The starting design was a 73-residue minibinder, two helices joined by a long loop, set against a bacterial SRPBCC domain-containing protein.

Target sequence: MASGLTAEASVEIAAPVGRVWAALTDPTLVKQYFFGTELDTDWKVGGRIVFRGVWEGKTYEDGGTVLAFEPQQRLAYTYWSNFSGLPDTEENRQRVEQRVREHNGKTTVTISQDNVPDEESREHSSANWAMVLGQLKTLVEAQGA

Starting binder sequence: MRRARRRELRRELRSALDFLRANAILIVFYLRHPDKPWDYGPPYDGRIQRRLAVAAYRRTRRAIRRLIRELRQ

Structure prediction before any mutation:
């Protein structure tokens, strides 16, 4: 049950939704704006989604299960982090949702993540998602230049 | 036409200000906690994250100045 706070960030990208969606879902692009994070998933609902990162020279695998995959509209997955300090149980997982909406040749991306336990963590996560979205914007807008 | 452009510029300015604030939050956080990973996302080295946040802050500040100049025209 998601009972905590929600972290959220949004960005407007000067690109059509198809290019933005490709960047959200293609691991080779994700790696570029998500600071080397390796995304591994087949995007099947009920299937696995893995984010591989590196901390202090060691590889860690975070992630969960795909909850929704609606091309060029939204995706959602459960998320558990090795660094949360909590066991990987359903109660301790977050739900991450990414939505896209195109208007006048520009695409807005909104990312939300629930079940964040306190305001400091919510603010930090919101700021981290904003950083990721800023890097996404830079990458995608450079492709159209 | 000029009104639609002005509305677009104001929207861009608000987004840039929100992003500037987000970068400031990360800079302060990682100055206090240089070795703490992101607890609810893929881990990043805090020194790398702080450097990225500073670079993004500076770039965003420049973009804000450009947006303000354009709105004054």
């Amino acid at each position: 049950m998601a009972s905590g706070l929600t972290a959220e960030a949004s960005v407007e990208i000067a690109a059509p939704v198809g290019r933005v969606w490709a960047a959200l879902t293609d691991p080779t692009l994700v790696k570029q704006y998500f600071f080397g994070t390796e995304l591994d998933t087949d995007w099947k609902v009920g299937g696995r989604i893995v984010f591989r990162g590196v901390w202090e020279g060691k590889t860690y695998e975070d992630g969960g299960t795909v909850l929704a995959f609606e091309p060029q509209q939204r995706l959602a997955y459960t998320y558990w982090s090795n660094f949360s300090g909590l066991p990987d149980t359903e109660e301790n997982r977050q739900r991450v949702e990414q939505r896209v909406r195109e208007h006048n040749g520009k695409t807005t991306v909104t990312i939300s993540q629930d079940n964040v336990p306190d305001e400091e963590s919510r603010e930090h996560s919101s700021a981290n998602w904003a950083m990721v979205l800023g890097q996404l914007k830079t990458l995608v807008e450079a492709q159209g230049a | 036409m000029r009104r639609a452009r002005r509305r677009e510029l104001r929207r861009e300015l608000r987004s840039a200000l929100d992003f500037l604030r987000a970068n400031a939050i990360l800079i302060v956080f990682y100055l206090r906690h240089p070795d703490k990973p992101w607890d609810y996302g893929p881990p990043y080295d805090g020194r790398i994250q702080r450097r990225l946040a500073v670079a993004a802050y500076r770039r965003t500040r420049r973009a804000i100045r450009r947006l303000i100049r354009e709105l004054r025209q």

All structures and changes in binding described here were computed, and none was measured in a laboratory.

The binder's first helix laid Phe19, Ala22, Ile25, Leu26 and Phe29 along a helical stretch of the target running from Glu123 to Gly134. Nearer its beginning, it formed salt bridges with target Glu12 and Lys106. The binder's loop, from Pro37 to Tyr44, met a surface rich in aromatic residues, including target Phe34, Phe35, Trp55, Phe83 and Trp129. The second helix touched the target through Gln49, Leu52 and Ala56. Each new design was made from the best one so far, called the incumbent.

## Design 1: D35N/Y40P/A55R

The D35N/Y40P/A55R variant was predicted to bind the target far worse than the starting design. Binder Tyr40 had rested against target Gln94, Pro117 and Ser121, with a backbone hydrogen bond to Gln113, whereas binder Asp35 and Ala55 had made little or no contact. The variant could not be placed reliably on the target. Proline removes the aromatic ring and constrains the backbone, which made Y40P a plausible cause, but it was not tested alone.

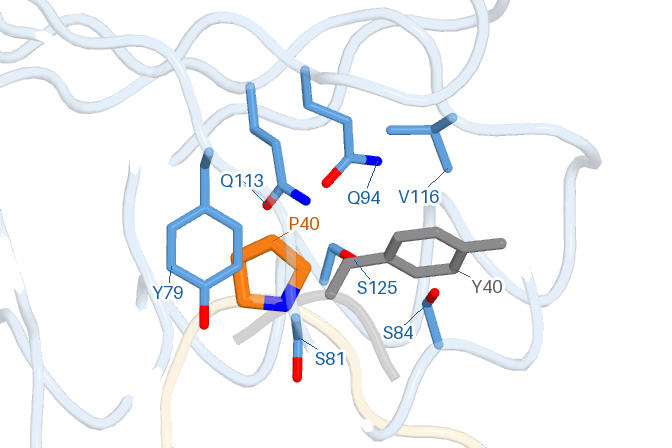
Y40P, with the old side chain in gray, the new one in orange and target residues, including Gln94 and Gln113, in blue. Only one of the repeated predictions is pictured each time, with dashes for its possible hydrogen bonds; a bond that most other predictions lack is treated as absent in the text.

## Design 2: P43G

The P43G variant's predicted affinity for the target decreased sharply. In the binder's loop, Pro43 had nestled against target Gly53, Trp55 and Phe83, while glycine only grazed Tyr60 and Phe83. Binder Tyr40 gained contacts, but Trp38 lost its hydrogen bond to target Ser125 and its packing against Trp129. Removing the proline ring probably cost both nonpolar surface and the stiffness that positioned the loop.

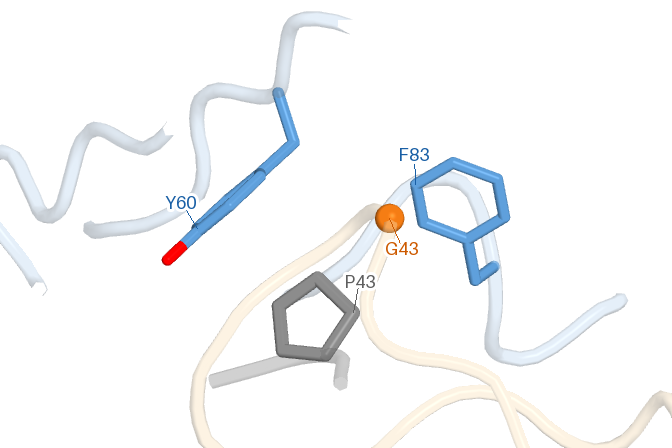
P43G near target Tyr60 and Phe83, with the old binder laid onto the new pose.

## Design 3: K36L

On evaluation, the K36L binder was expected to bind much more weakly than the incumbent. Lys36, in the binder's loop, had made no lasting contact with the target, yet with leucine there the complex had no dependable arrangement. The contacts did not explain this loss.

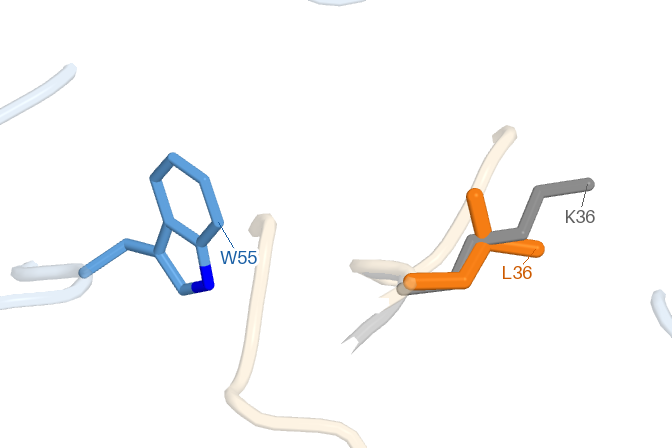
K36L beside target Trp55.

## Design 4: E12D

E12D seemed to diminish the modelled affinity. Glu12 on the binder's first helix had formed a salt bridge with target Lys106 while lying near the target's own Glu12. Aspartate, one carbon shorter, lost the bridge but stayed near the like charge, which may have left repulsion without compensation. Farther away, binder Asp39 lost its backbone hydrogen bond to target Ser81.

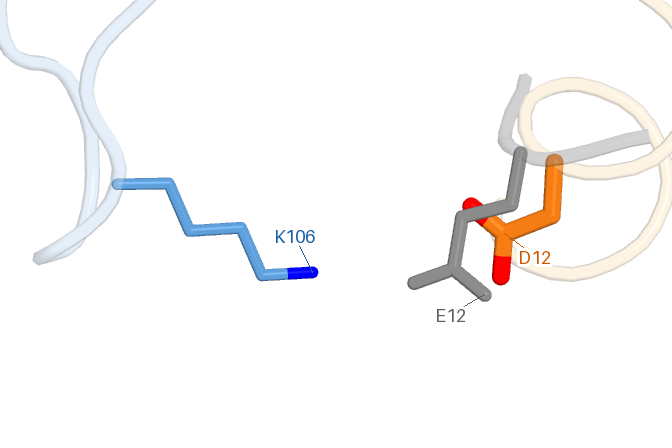
Binder mutation E12D and target Lys106.

## Design 5: Y40W

Relative to the incumbent, Y40W weakened the predicted association with the target. Tryptophan at this loop position kept the contacts with target Gln94, Pro117 and Gln113, but exchanged Ser121 for Ser84 and Leu86. The larger ring apparently suited the site less well than tyrosine, a reminder that a wider reach need not mean a better fit.

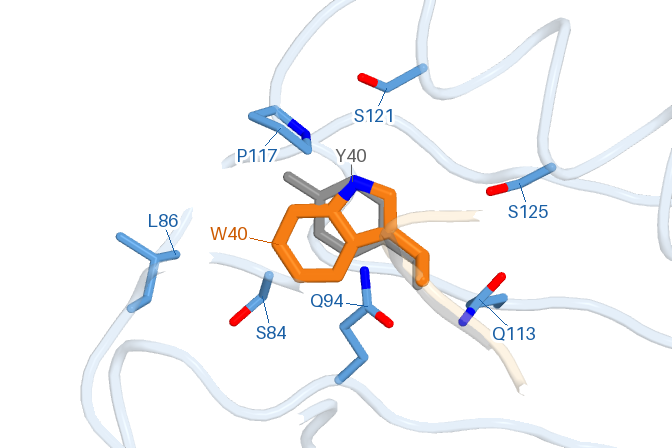
Y40W among target residues including Ser84, Leu86, Gln94, Pro117 and Ser121.

## Design 6: F29W

In computed binding, the F29W variant was improved. Phe29, on the binder's first helix, had leaned on target His124. Tryptophan kept that contact, added a hydrogen bond to the histidine and reached target Glu120, while binder Asp39 gained a hydrogen bond to target Ser121. An indole offers a broader face than a phenyl ring and carries an NH donor, which probably suited this polar patch. The variant became the incumbent.

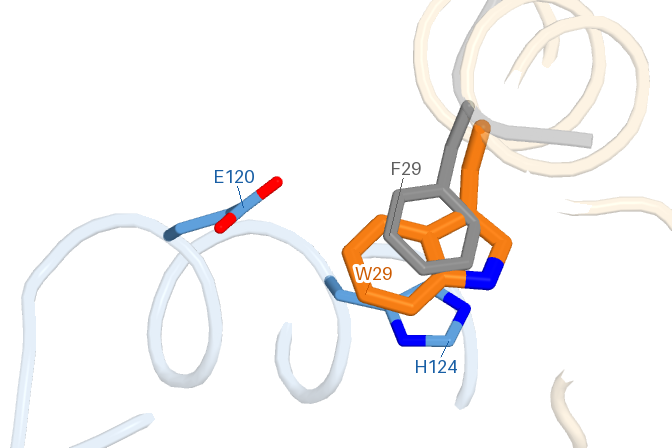
F29W next to target Glu120 and His124.

## Design 7: E12D

With Trp29 in place, the E12D variant was predicted to bind the target about as well as the incumbent, and it was not kept. Binder Glu12 now only brushed target Lys106, so shortening it may have cost less than before. Asp12 again lay near target Glu12, which lost its salt bridge with binder Arg11. The same mutation had thus fared differently in two backgrounds.

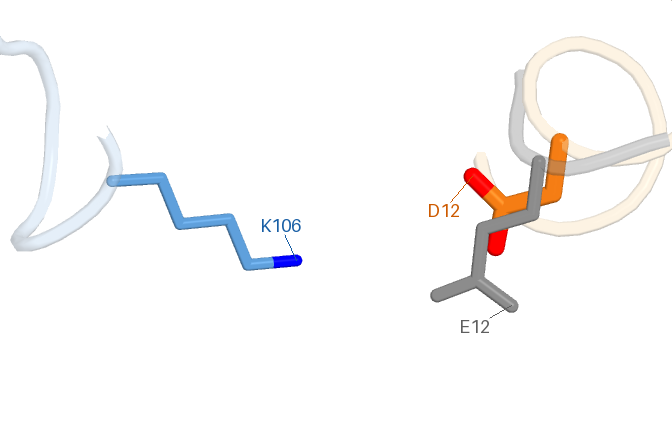
E12D in the Trp29 binder, with target Lys106.

## Design 8: D39E

The D39E variant's computed affinity for the target increased. In the binder's loop, Asp39 had made a backbone hydrogen bond to target Ser81 and another hydrogen bond to Ser121. Glutamate kept the first, gave up the second and settled against target Phe83. Since the charge was the same, the extra methylene may have helped by reaching the aromatic ring. D39E joined F29W in the incumbent.

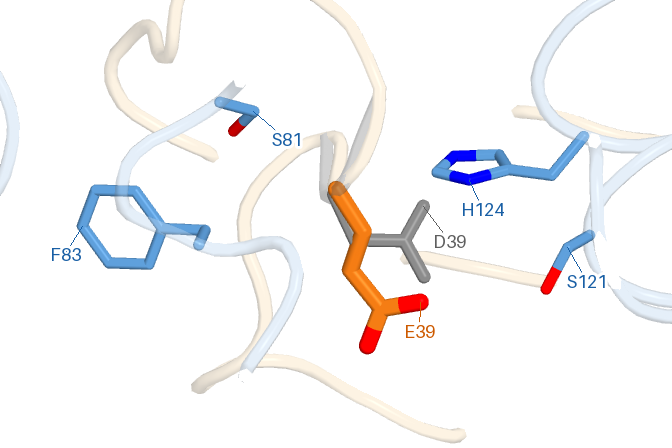
D39E with target Ser81, Phe83, Ser121 and His124.

## Design 9: D18R

When evaluated, the D18R binder was expected to bind about as strongly as the incumbent. Neither aspartate nor arginine at this first-helix position engaged the target consistently, which probably explained why even a charge reversal mattered so little. The binder kept Asp18.

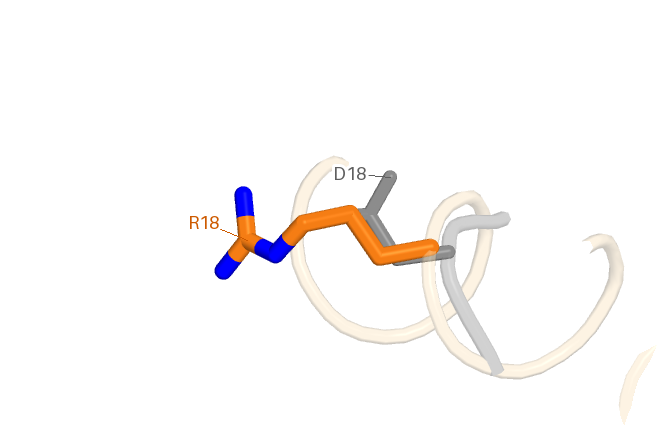
D18R, with no target residue near enough to be drawn.

## Design 10: K36I

K36I seemed to diminish the predicted affinity greatly. Lysine and isoleucine both merely skimmed target Trp55, and binder Gly41 even gained a backbone hydrogen bond to target Tyr79, so the contacts again offered no explanation. With both leucine and isoleucine faring badly, one possibility was that the loop's shape depended on a charged or flexible side chain here.

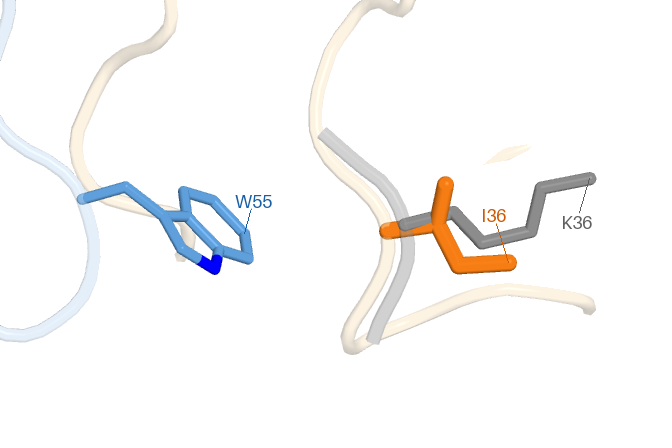
K36I beside target Trp55.

## Design 11: E8Q/P43I/A56F

Compared with the incumbent, E8Q/P43I/A56F weakened the modelled association. On the first helix, neutral Gln8 gave up the salt bridge to target Lys106. Binder Pro43 had lain against target Gly53, Trp55, Tyr60 and Phe83, with a backbone hydrogen bond to Val54, whereas isoleucine met Phe34, Phe35 and Asn128 instead. On the second helix, Phe56 kept alanine's contact with target Met131 and added Gln135. The new partners at position 43 suggested a displaced loop, though no single mutation could be blamed.

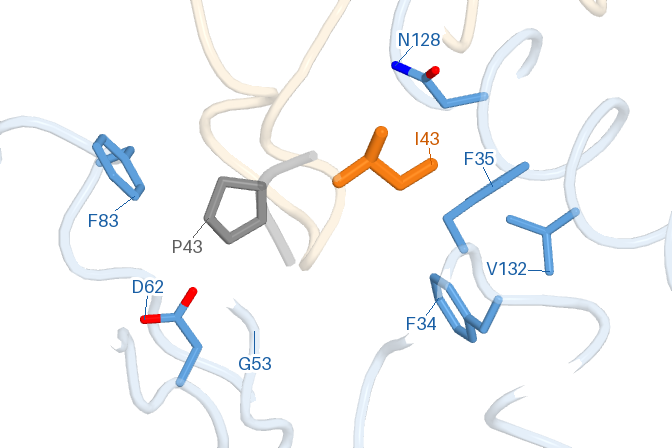
P43I among target residues including Phe34, Phe35, Gly53, Phe83 and Asn128.

## Design 12: N23Y

In terms of predicted binding, the N23Y variant was essentially unchanged. Asn23, on the binder's first helix, had scarcely reached target Met131, and tyrosine packed against it. Meanwhile binder Phe19 lost target Met131 and gained Val11, and binder Pro43 lost its backbone bond to target Val54. The gains and losses may have cancelled, and the incumbent stood.

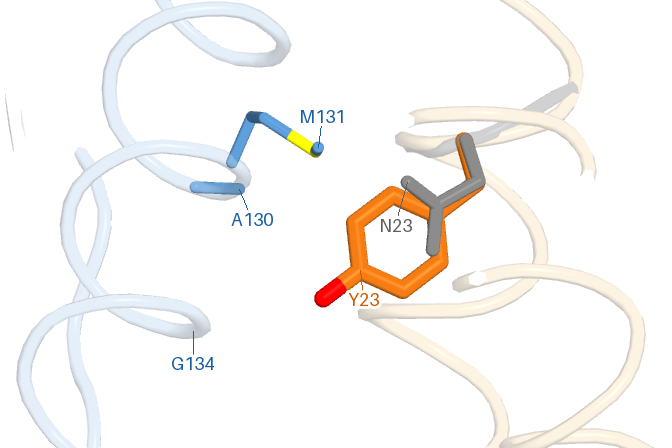
N23Y near target Ala130, Met131 and Gly134.

## Design 13: N23Y/D35G/L52M

The N23Y/D35G/L52M variant was predicted to bind the target better, and all three mutations were carried forward. Binder Tyr23 again covered target Met131, and Met52 on the second helix took over leucine's contact with target Phe35. In the loop, Asp35 had sat near the like charge of target Glu56, whereas glycine made a backbone hydrogen bond to target Trp55. New hydrogen bonds also joined binder Tyr30 to target Asn128 and the backbone of binder Gly41 to target Tyr79.

Glycine carries no charge and permits unusual backbone angles, so it may have eased repulsion and let the loop settle, but D35G was not tested alone.

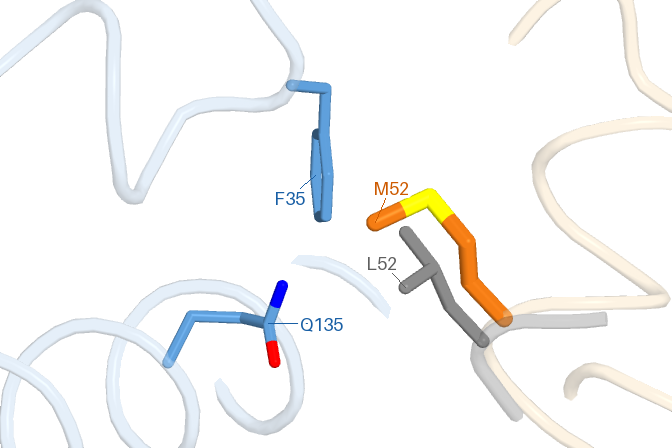
L52M with target Phe35 and Gln135.

## Design 14: R59H

The R59H variant's modelled affinity for the target was maintained. Arg59, on the binder's second helix, had made only glancing contact with target Gln135, and histidine found no steady partner. The position appeared too peripheral for this exchange to matter, and Arg59 stayed.

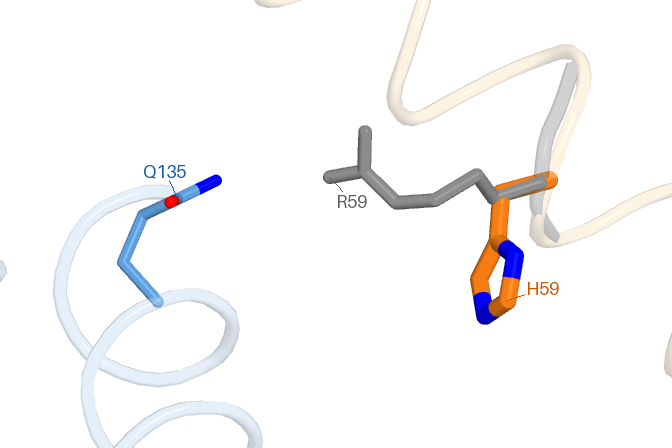
R59H near target Gln135.

## Design 15: W38K/A53K/R59Y

Once evaluated, the W38K/A53K/R59Y binder was expected to bind far more weakly than the incumbent. Trp38 in the loop had fitted among target His124, Ser125, Asn128 and Trp129, hydrogen bonding to Ser125. On the second helix, Ala53 and Arg59 had only lightly touched target Met131 and Gln135, respectively. No trustworthy placement emerged for the variant. Exchanging a well-packed indole for a charged chain was the likeliest cause, although the other mutations could have contributed.

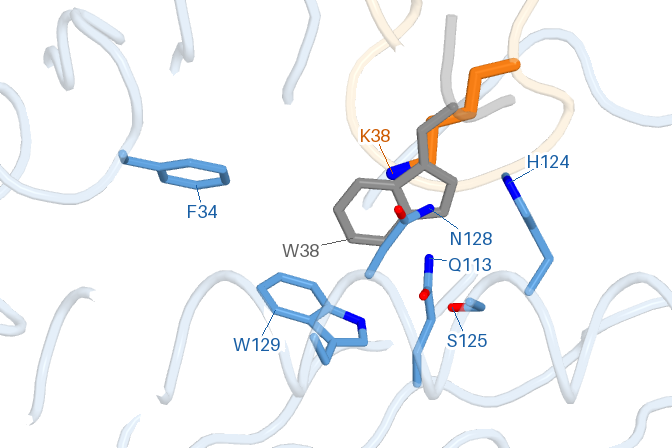
W38K among target residues including His124, Ser125, Asn128 and Trp129.

## Design 16: M52L

M52L seemed to leave the computed affinity intact. The restored leucine lay against target Phe35 as methionine had, so either nonpolar chain appeared to serve, and the incumbent kept Met52. Together with the neutral result for N23Y, this pointed to D35G, alone or in combination, as the probable source of the gain in design 13.

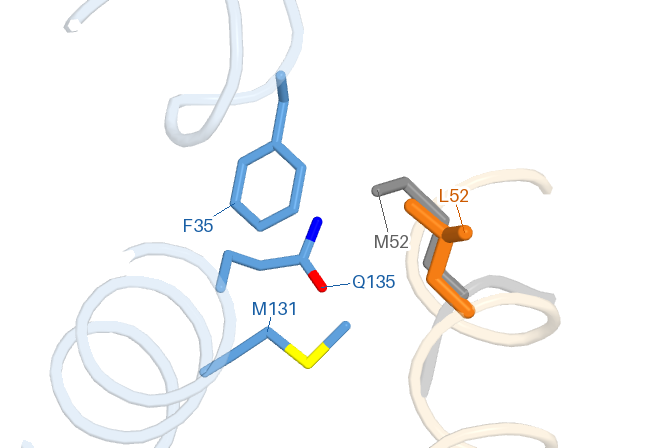
M52L with target Phe35, Met131 and Gln135.

## Design 17: Y30Q/W38N/M52H

Relative to the incumbent, Y30Q/W38N/M52H weakened the predicted association. Binder Tyr30 had hydrogen bonded to target His124 and Asn128, and glutamine held neither. At binder position 38, asparagine offered only a hydrogen bond to target Asn128 in place of tryptophan's broad packing. Binder His52 still met target Phe35 and added Met131. The loss of the aromatic side chains at 30 and 38 plausibly drove the decline, but the effects could not be separated.

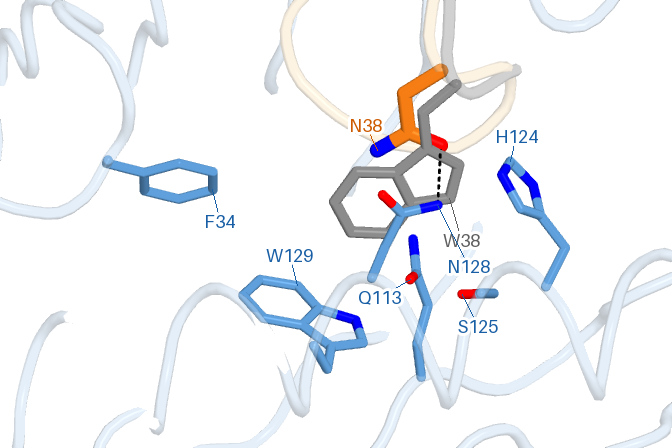
W38N among target residues including His124, Ser125, Asn128 and Trp129.

## The final design

The best design overall was design 13, which carried N23Y/F29W/D35G/D39E/L52M. It was predicted to bind far better than the starting design, and its interface was modelled with confidence.

Final binder sequence: MRRARRRELRRELRSALDFLRAYAILIVWYLRHPGKPWEYGPPYDGRIQRRMAVAAYRRTRRAIRRLIRELRQ

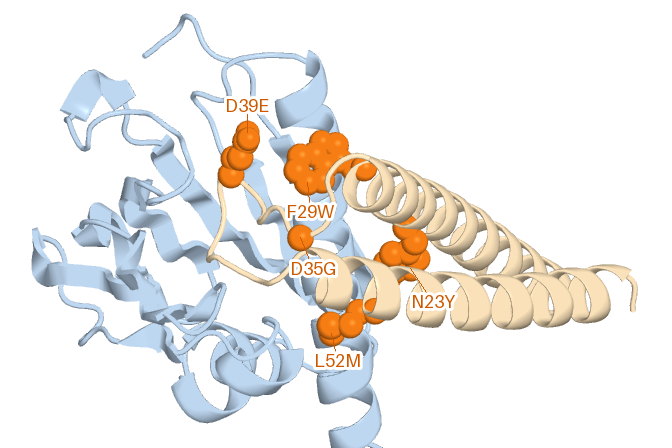
The whole final complex, with the target in pale blue, the binder in pale orange and the side chains that differ from the start as orange spheres.

The predictions favored a binder whose loop carried much of the interface. That meant tryptophan at 38 against target His124, Ser125, Asn128 and Trp129, tyrosine rather than tryptophan at 40, and proline at 43 against target Gly53, Tyr60 and Phe83. Glutamate was preferred to aspartate at 39, and glycine probably helped at 35, where aspartate had faced a negative charge.

On the first helix, the favored binder had tryptophan at 29 beside target His124, a hydrogen-bonding tyrosine at 30, and nonpolar residues at 19, 22, 25 and 26, although those four were never varied. On the second helix, either leucine or methionine at 52 covered target Phe35. Binder positions 18, 23 and 59 tolerated the single mutations tried.

The predictions argued against shortening binder Glu12 where it bridged to target Lys106, against giving up Pro43 and, on the evidence of combined mutations, against polar replacements for Trp38. They also strongly disfavored branched nonpolar side chains in place of binder Lys36, even though that lysine hardly touched the target.